# Designing a nanobody against an XRE family transcriptional regulator

Our target is an XRE family transcriptional regulator from Paenibacillus mucilaginosus.

Target sequence: MVGVKKAVIKKEVLLSEMKRKKVLSMKELASNTGISQSTLSLIMNGKRSPGSKVIGSMIAYFECSFERLFFYDTPLTKVNNK

Starting nanobody, numbered sequentially along the chain: QVQLVESGGGLVQAGGSLRLSCAASGRTDDINATGWFRQAPGKEREIVGAIIWILGETYYADSVRGRVTISRDYAQNTVYLQMNSLKPEDTAVYYCAASELLFLDLLPNEANYDYWGQGTQVTVSS

Structure prediction before any mutation:
Amino acid sequence: MVGVKKAVIKKEVLLSEMKRKKVLSMKELASNTGISQSTLSLIMNGKRSPGSKVIGSMIAYFECSFERLFFYDTPLTKVNNK
Amino acid sequence: QVQLVESGGGLVQAGGSLRLSCAASGRTDDINATGWFRQAPGKEREIVGAIIWILGETYYADSVRGRVTISRDYAQNTVYLQMNSLKPEDTAVYYCAASELLFLDLLPNEANYDYWGQGTQVTVSS
Repeated sequence: MVGVKKAVIKKEVLLSEMKRKKVLSMKELASNTGISQSTLSLIMNGKRSPGSKVIGSMIAYFECSFERLFFYDTPLTKVNNK
Repeated sequence: QVQLVESGGGLVQAGGSLRLSCAASGRTDDINATGWFRQAPGKEREIVGAIIWILGETYYADSVRGRVTISRDYAQNTVYLQMNSLKPEDTAVYYCAASELLFLDLLPNEANYDYWGQGTQVTVSS
């Protein structure tokens, strides 16, 4: 089994896309995407990886590609090699 | 609602240091930025600096650049203003303010802040 990849949001890009859409707060983003404000806070603080629901909602709302807003990180791979 | 309470003001000699605290309570998930402002007697209130919570980016007014640092304690919902090398010109009432806005370029404008503390006096003697 290859290491499990986790999506990470590109925070600077997210804020740029929000500004383009004139969404100026996380409260407004939560309302527009249907993602709870607490979930957004956990993701922004690095305490939770965005799941498929969050990714889909963001991509749909911003009308962008996955690669625009997200990348994959593999924080557990250090354990597998040895 | 959000409530903000400043503390840590007082009398300090020129060249000294002081740390102000801004404790937030209530609906703190609504806070995306915190700003520090000051108002000297007979002067307009002016920005000292601001921080965006999610990026940790900070802004400092030119008059204080290099002498102040803004930081956040997530566990305590508290923002700090560390001031060093204080001058008599820094004498003012210092206010913390919170904004739902996320963009650093909007934060020097006090009209963009939704919640304000009551202020704490800082007096710098020569």

Every structure and binding outcome here is computed, not measured.

## 1. F103V

The starting nanobody is our first reference. We substitute valine for its CDR3 residue Phe103, which rests against the target's Leu15, Lys19 and Leu24.

Predicted binding is greatly reduced, and the complex cannot be modelled reliably. Valine is also hydrophobic, but probably too short to span this patch.

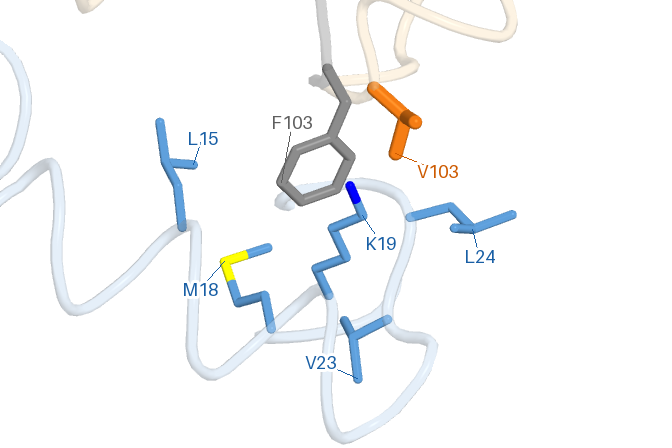
F103V beside target Leu15, Met18, Lys19, Val23 and Leu24, with the old side chain gray, the new one orange and target residues blue. The close-ups each come from a single predicted structure, whose polar contacts are dashed; the text follows the consensus of the predictions, so the two can differ.

## 2. D29Y, N32F and L102Y

In CDR1, Asp29 makes a backbone hydrogen bond to target Gln37, and Asn32 grazes target Ser25 and Met26. In CDR3, Leu102 nestles among target Leu15, Met18, Ser25 and Met26, bonding backbone to backbone with Leu24. All three become aromatic.

This design has reduced predicted binding and no dependable placement. The rings may crowd the interface, though we cannot single one out.

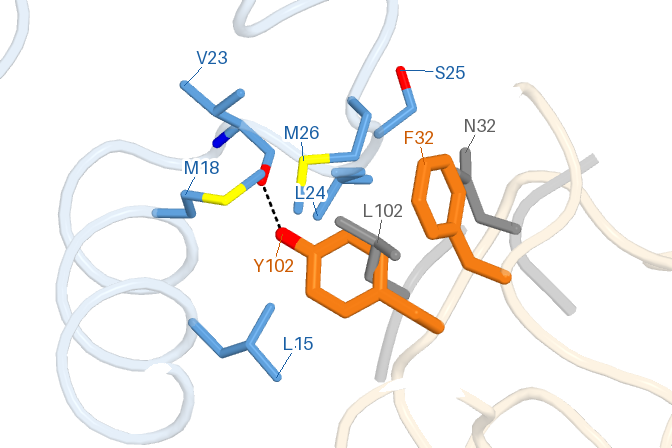
L102Y and N32F, with target Leu15, Met18 and Val23 through Met26.

## 3. N32L and L102W

Now the nanobody's Asn32, at the edge of target Ser25 and Met26, becomes leucine, while Leu102, between target Leu15 and Met26, becomes tryptophan.

Predicted binding is sharply reduced, leaving the arrangement uncertain. Tryptophan may be too bulky here, but Leu32 could share the blame.

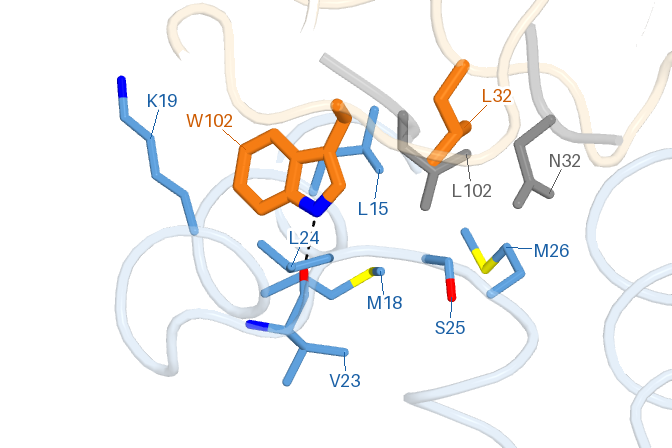
L102W and N32L near target Leu15, Met18, Lys19 and Val23 through Met26.

## 4. L101R and D105K

Two CDR3 residues turn positive: Leu101, which lies against target Leu24, and Asp105, which forms a salt bridge with target Lys19.

The result is reduced predicted binding, without a trustworthy complex. Lys105 would face a like charge, and Arg101 would bring charge to a nonpolar contact. Either could hurt.

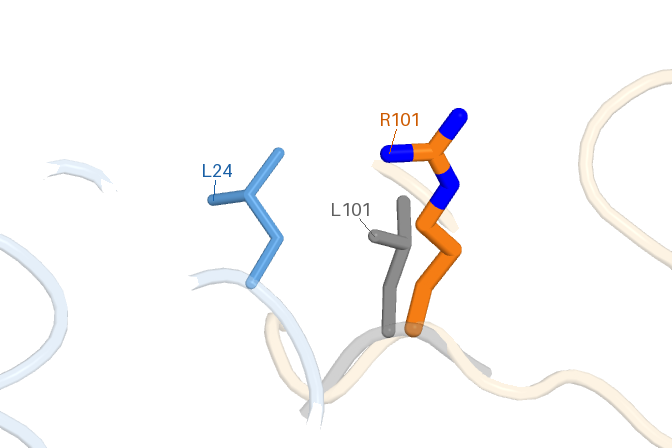
L101R beside target Leu24.

## 5. L102Q

Here we change only the nanobody's Leu102, neighbor of target Leu15, Met18, Ser25 and Met26, to glutamine.

Predicted binding is greatly reduced, and no convincing complex emerges. A polar amide probably gives up water here without finding hydrogen-bond partners in return.

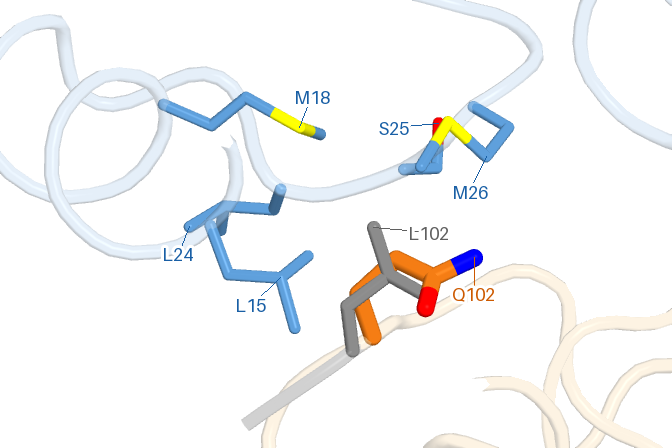
L102Q among target Leu15, Met18, Leu24, Ser25 and Met26.

## 6. L102V

The same leucine, in the same largely hydrophobic cluster, now becomes valine.

Predicted binding is improved, and this design becomes the reference. Val102 leaves target Met18 but keeps the other contacts, including the backbone bond to Leu24. The nanobody's Phe103 now reaches Met18, its Asp29 hydrogen-bonds to target Ser41, and its Tyr74 meets target Asn45. A compact, branched side chain may let the loop settle more closely.

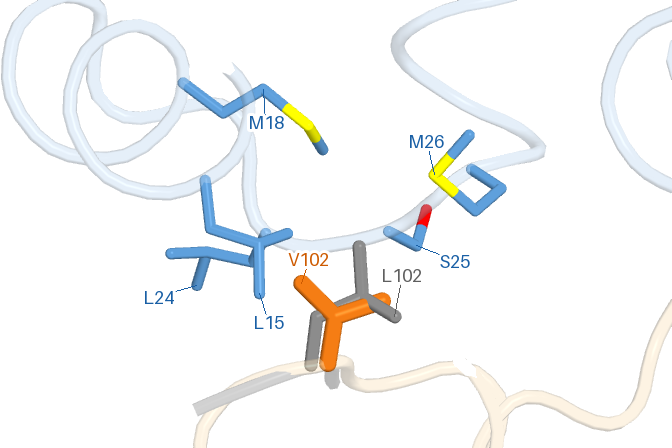
L102V among target Leu15, Met18, Leu24, Ser25 and Met26.

## 7. I54W and L55V

We move to CDR2. Ile54, touching target Lys11, Met26 and Met44, becomes tryptophan. Leu55, lying along target Lys11, Glu12 and Leu15, becomes valine.

Together they reduce predicted binding. Val55 keeps its partners, but Trp54 retains only Met44, and the nanobody's Val102 loses target Met26. This suggests an awkward fit for the large ring, although the substitutions are not separated.

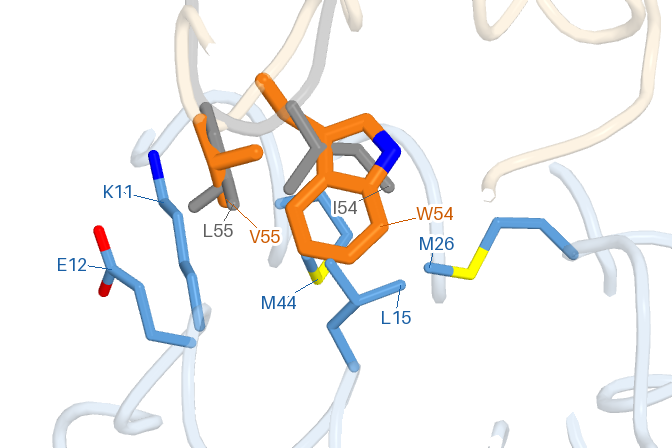
I54W and L55V, with target Lys11, Glu12, Leu15, Met26 and Met44.

## 8. D30T and D105E

In CDR1, Asp30 hydrogen-bonds to target Gln37 and becomes threonine. In CDR3, Asp105, now only brushing target Lys19, becomes glutamate.

With improved predicted binding, this is our new reference. Glu105 forms a salt bridge with Lys19, plausibly thanks to its longer reach. That may outweigh the losses in CDR1, where Thr30 only skims Gln37 and Asp29 gives up its bonds to target Gln37 and Ser41.

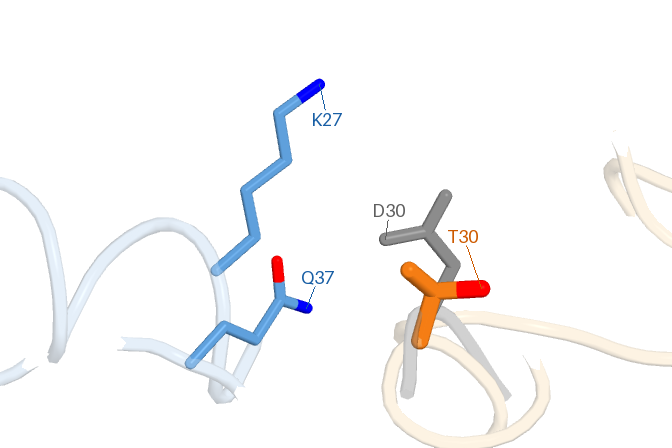
D30T beside target Lys27 and Gln37.

## 9. F103E

The nanobody's Phe103, now covering target Leu15, Met18, Lys19 and Leu24, becomes glutamate.

Predicted binding is heavily reduced, with no reliable docking. Despite the nearby lysine, this patch seems to need a broad nonpolar surface, which neither glutamate nor valine supplies.

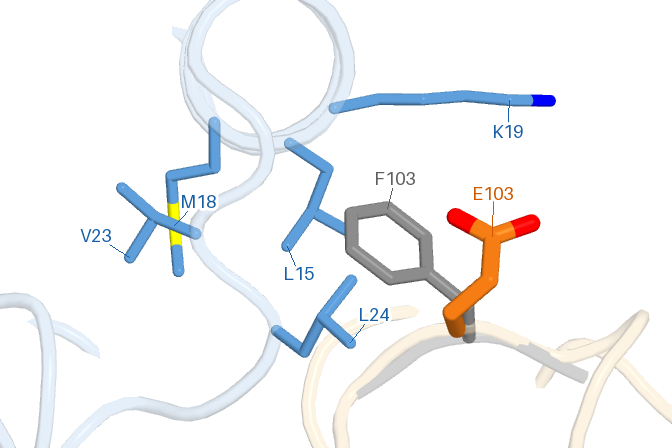
F103E facing target Leu15, Met18, Lys19, Val23 and Leu24.

## 10. L55F and V102L

The nanobody's Leu55, against target Lys11, Glu12 and Leu15, becomes phenylalanine. Its Val102, touching target Leu15 and Met26 and backbone-bonded to Leu24, returns to leucine.

We see greatly reduced predicted binding and an unresolved complex. Reversing the earlier gain probably costs something, and Phe55 may add crowding, since Leu102 was tolerated at the start.

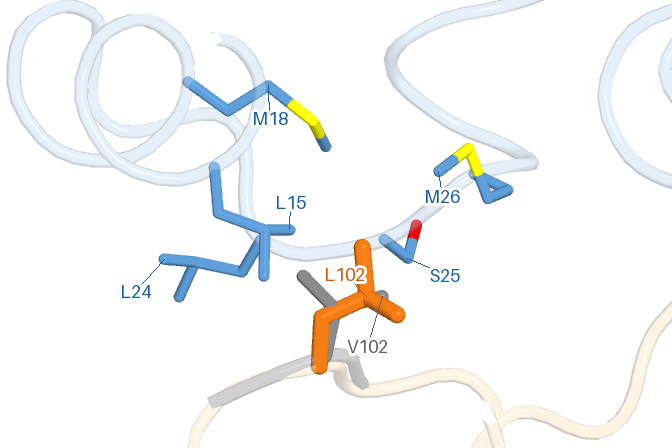
V102L among target Leu15, Met18, Leu24, Ser25 and Met26.

## 11. N32G

Asn32 in CDR1 currently leans on target Met26. Glycine removes its side chain.

Predicted binding is improved, so we carry Gly32 forward in the reference. It makes no lasting target contact, while the nanobody's Ile54 trades packing against target Lys11 for a backbone hydrogen bond to it. Glycine may relieve crowding or free the loop, but the contacts do not settle why.

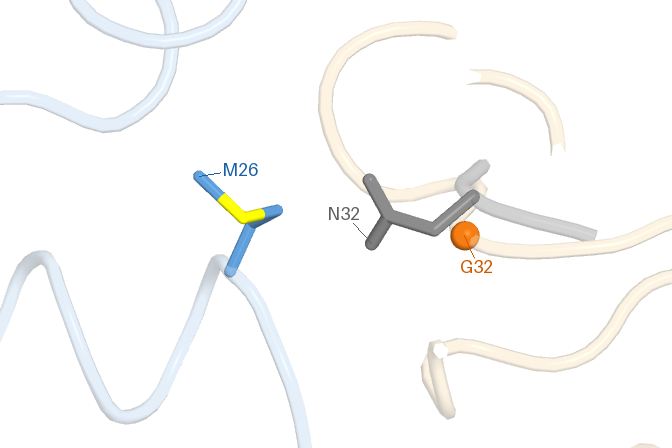
N32G beside target Met26.

## 12. T30E and I54R

The nanobody's Thr30, resting on target Gln37, becomes glutamate. Its Ile54, backbone-bonded to target Lys11 and touching Leu15 and Met44, becomes arginine.

For this pair, predicted binding is greatly reduced and the placement is doubtful. Arginine among hydrophobic residues, near a lysine, is the likelier culprit, though it is not tested alone.

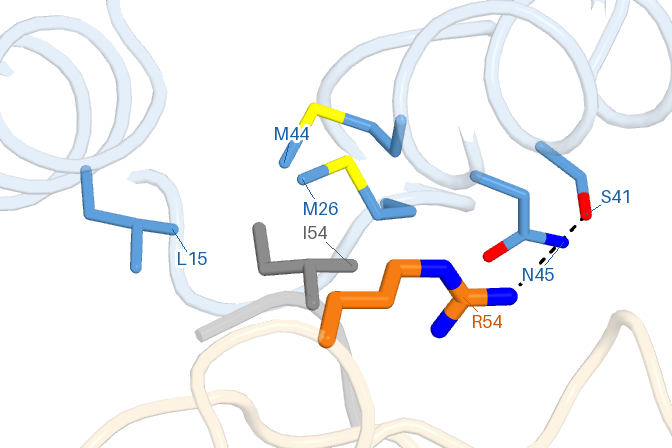
I54R with target Leu15, Met26, Ser41, Met44 and Asn45.

## 13. T30D

Next, the nanobody's Thr30, still against target Gln37, returns to aspartate.

Predicted binding is essentially unchanged, and the reference stays. Asp30 hydrogen-bonds to Gln37, and neighboring Asp29 regains its bonds to target Gln37 and Ser41 while leaving Ser38. These exposed bonds may merely replace bonds to water.

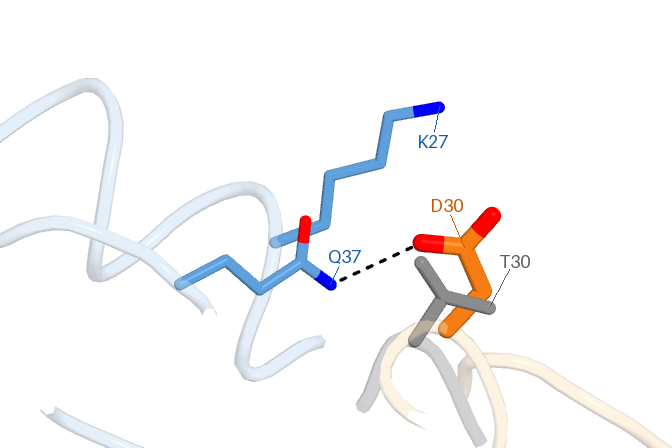
T30D beside target Lys27 and Gln37.

## 14. T30D, I52T and E57S

We repeat T30D next to target Gln37 and add substitutions at Ile52 and Glu57, CDR2 residues without persistent target contacts.

This time predicted binding is improved, and all three enter the reference. The CDR1 hydrogen bonds return, and the nanobody's Ile54 loses its backbone bond to target Lys11. Since T30D alone was neutral, the gain probably involves Thr52, Ser57 or both. Neither steadily touches the target, so the contacts leave it unexplained.

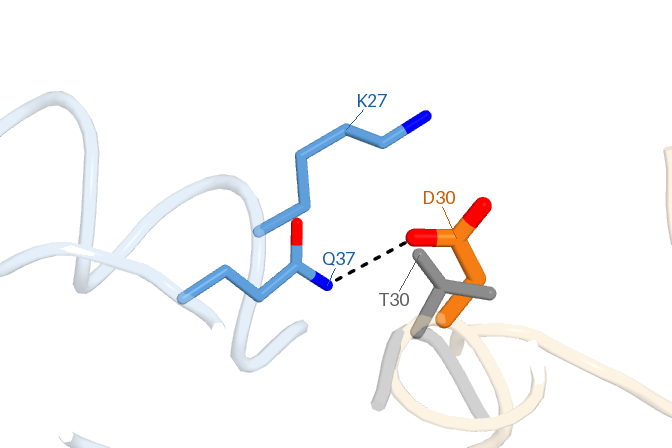
T30D, with target Lys27 and Gln37.

## 15. D30S and F103W

The nanobody's Asp30, hydrogen-bonded to target Gln37, becomes serine. Its Phe103, over target Leu15, Met18, Lys19 and Leu24, becomes tryptophan.

Predicted binding is reduced. Trp103 keeps those partners and even hydrogen-bonds to the backbone of target Val23. However, Ser30 hardly reaches Gln37, and the nanobody's Asp29 loses hold of Gln37 and Ser41. Either the looser CDR1 or the larger ring could be responsible.

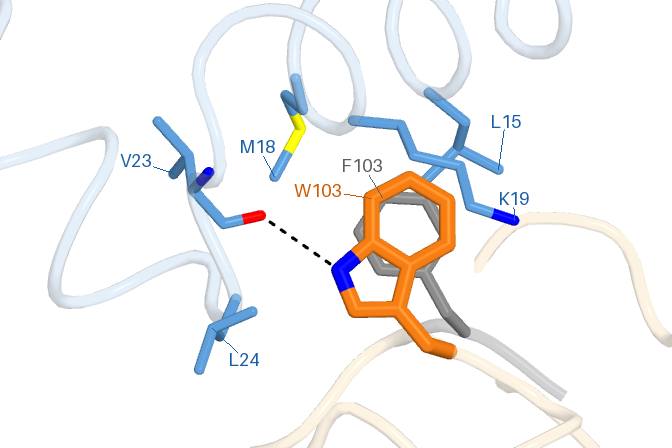
F103W facing target Leu15, Met18, Lys19, Val23 and Leu24.

## 16. D30E and L101M

Here the nanobody's Asp30, bonded to target Gln37, lengthens to glutamate, and its Leu101, against target Leu24, becomes methionine.

Predicted binding is about the same, so we keep the reference. Met101 preserves the Leu24 contact, as another hydrophobic residue might. Glu30 only grazes Gln37 and the nanobody's Asp29 leaves target Ser41, apparently at little cost.

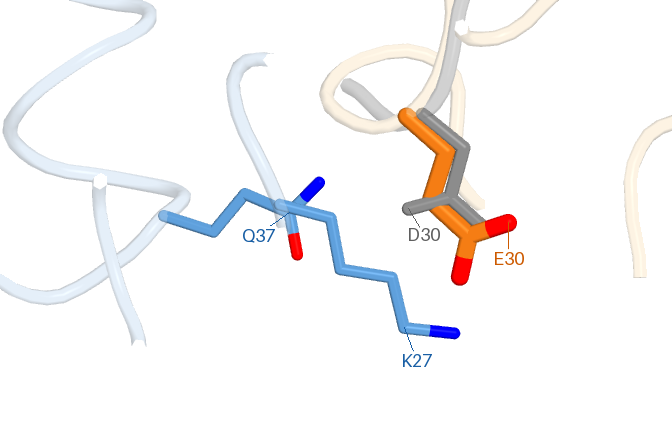
D30E beside target Lys27 and Gln37.

## 17. D29E and L101S

The nanobody's Asp29, hydrogen-bonded to target Gln37 and Ser41, becomes glutamate. Its Leu101, against target Leu24, becomes serine.

The pair leaves predicted binding reduced. Glu29 keeps the backbone bond to Gln37, which the nanobody's Arg27 now also engages, but loses Ser41. Ser101 scarcely reaches Leu24, and the nanobody's Val102 slips off target Ser25. Lost hydrophobic cover is a plausible cause, though Glu29 may contribute.

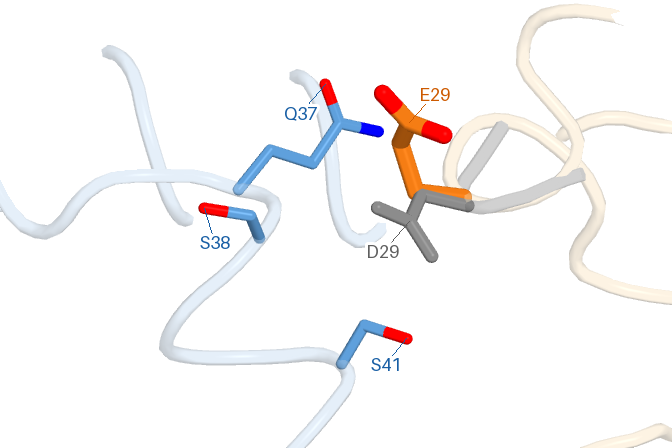
D29E beside target Gln37, Ser38 and Ser41.

## What the predictions favor

Design 14 is the best overall, with a confidently modelled interface and greatly improved predicted binding over the start. It carries N32G, I52T, E57S, L102V and D105E.

Final sequence: QVQLVESGGGLVQAGGSLRLSCAASGRTDDIGATGWFRQAPGKEREIVGAITWILGSTYYADSVRGRVTISRDYAQNTVYLQMNSLKPEDTAVYYCAASELVFLELLPNEANYDYWGQGTQVTVSS

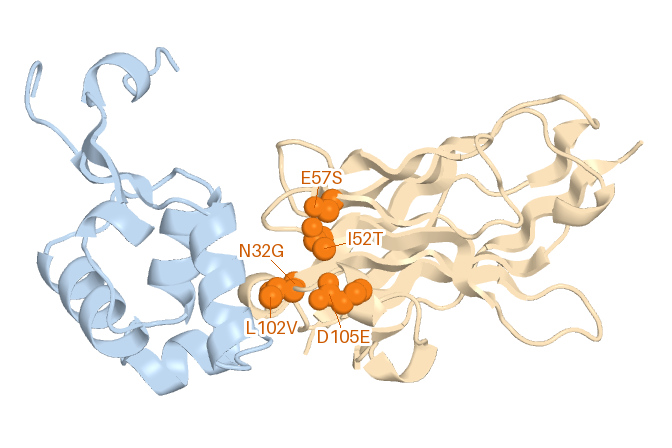
The final complex, with the target pale blue, the nanobody pale orange and side chains that differ from the start as orange spheres.

The predictions favor a closely fitted hydrophobic center. In CDR3, that means compact Val102 against target Leu15, Ser25 and Met26, with its backbone bonded to Leu24. Beside it, aromatic Phe103 covers target Leu15, Met18, Lys19 and Leu24, and position 101 suits leucine or methionine. In CDR2, aliphatic Ile54 and Leu55 extend this surface over target Lys11, Leu15 and Met44.

Around the center, the favored design places acids opposite lysines: the nanobody's Glu105 pairs with target Lys19, and its Glu100 with target Lys27. In CDR1, Asp29 and Asp30 engage target Gln37, and Asp29 also bonds to Ser41, though position 30 tolerates alternatives. Glycine is preferred at 32, and Thr52 with Ser57 may help indirectly.

On the nanobody, the predictions argue most clearly against a polar amide at 102 and a small or charged residue at 103. With less certainty, because those substitutions came in combinations, they also disfavor large rings at 54, 55 and 102, serine at 101, and positive charges at 54, 101 and 105.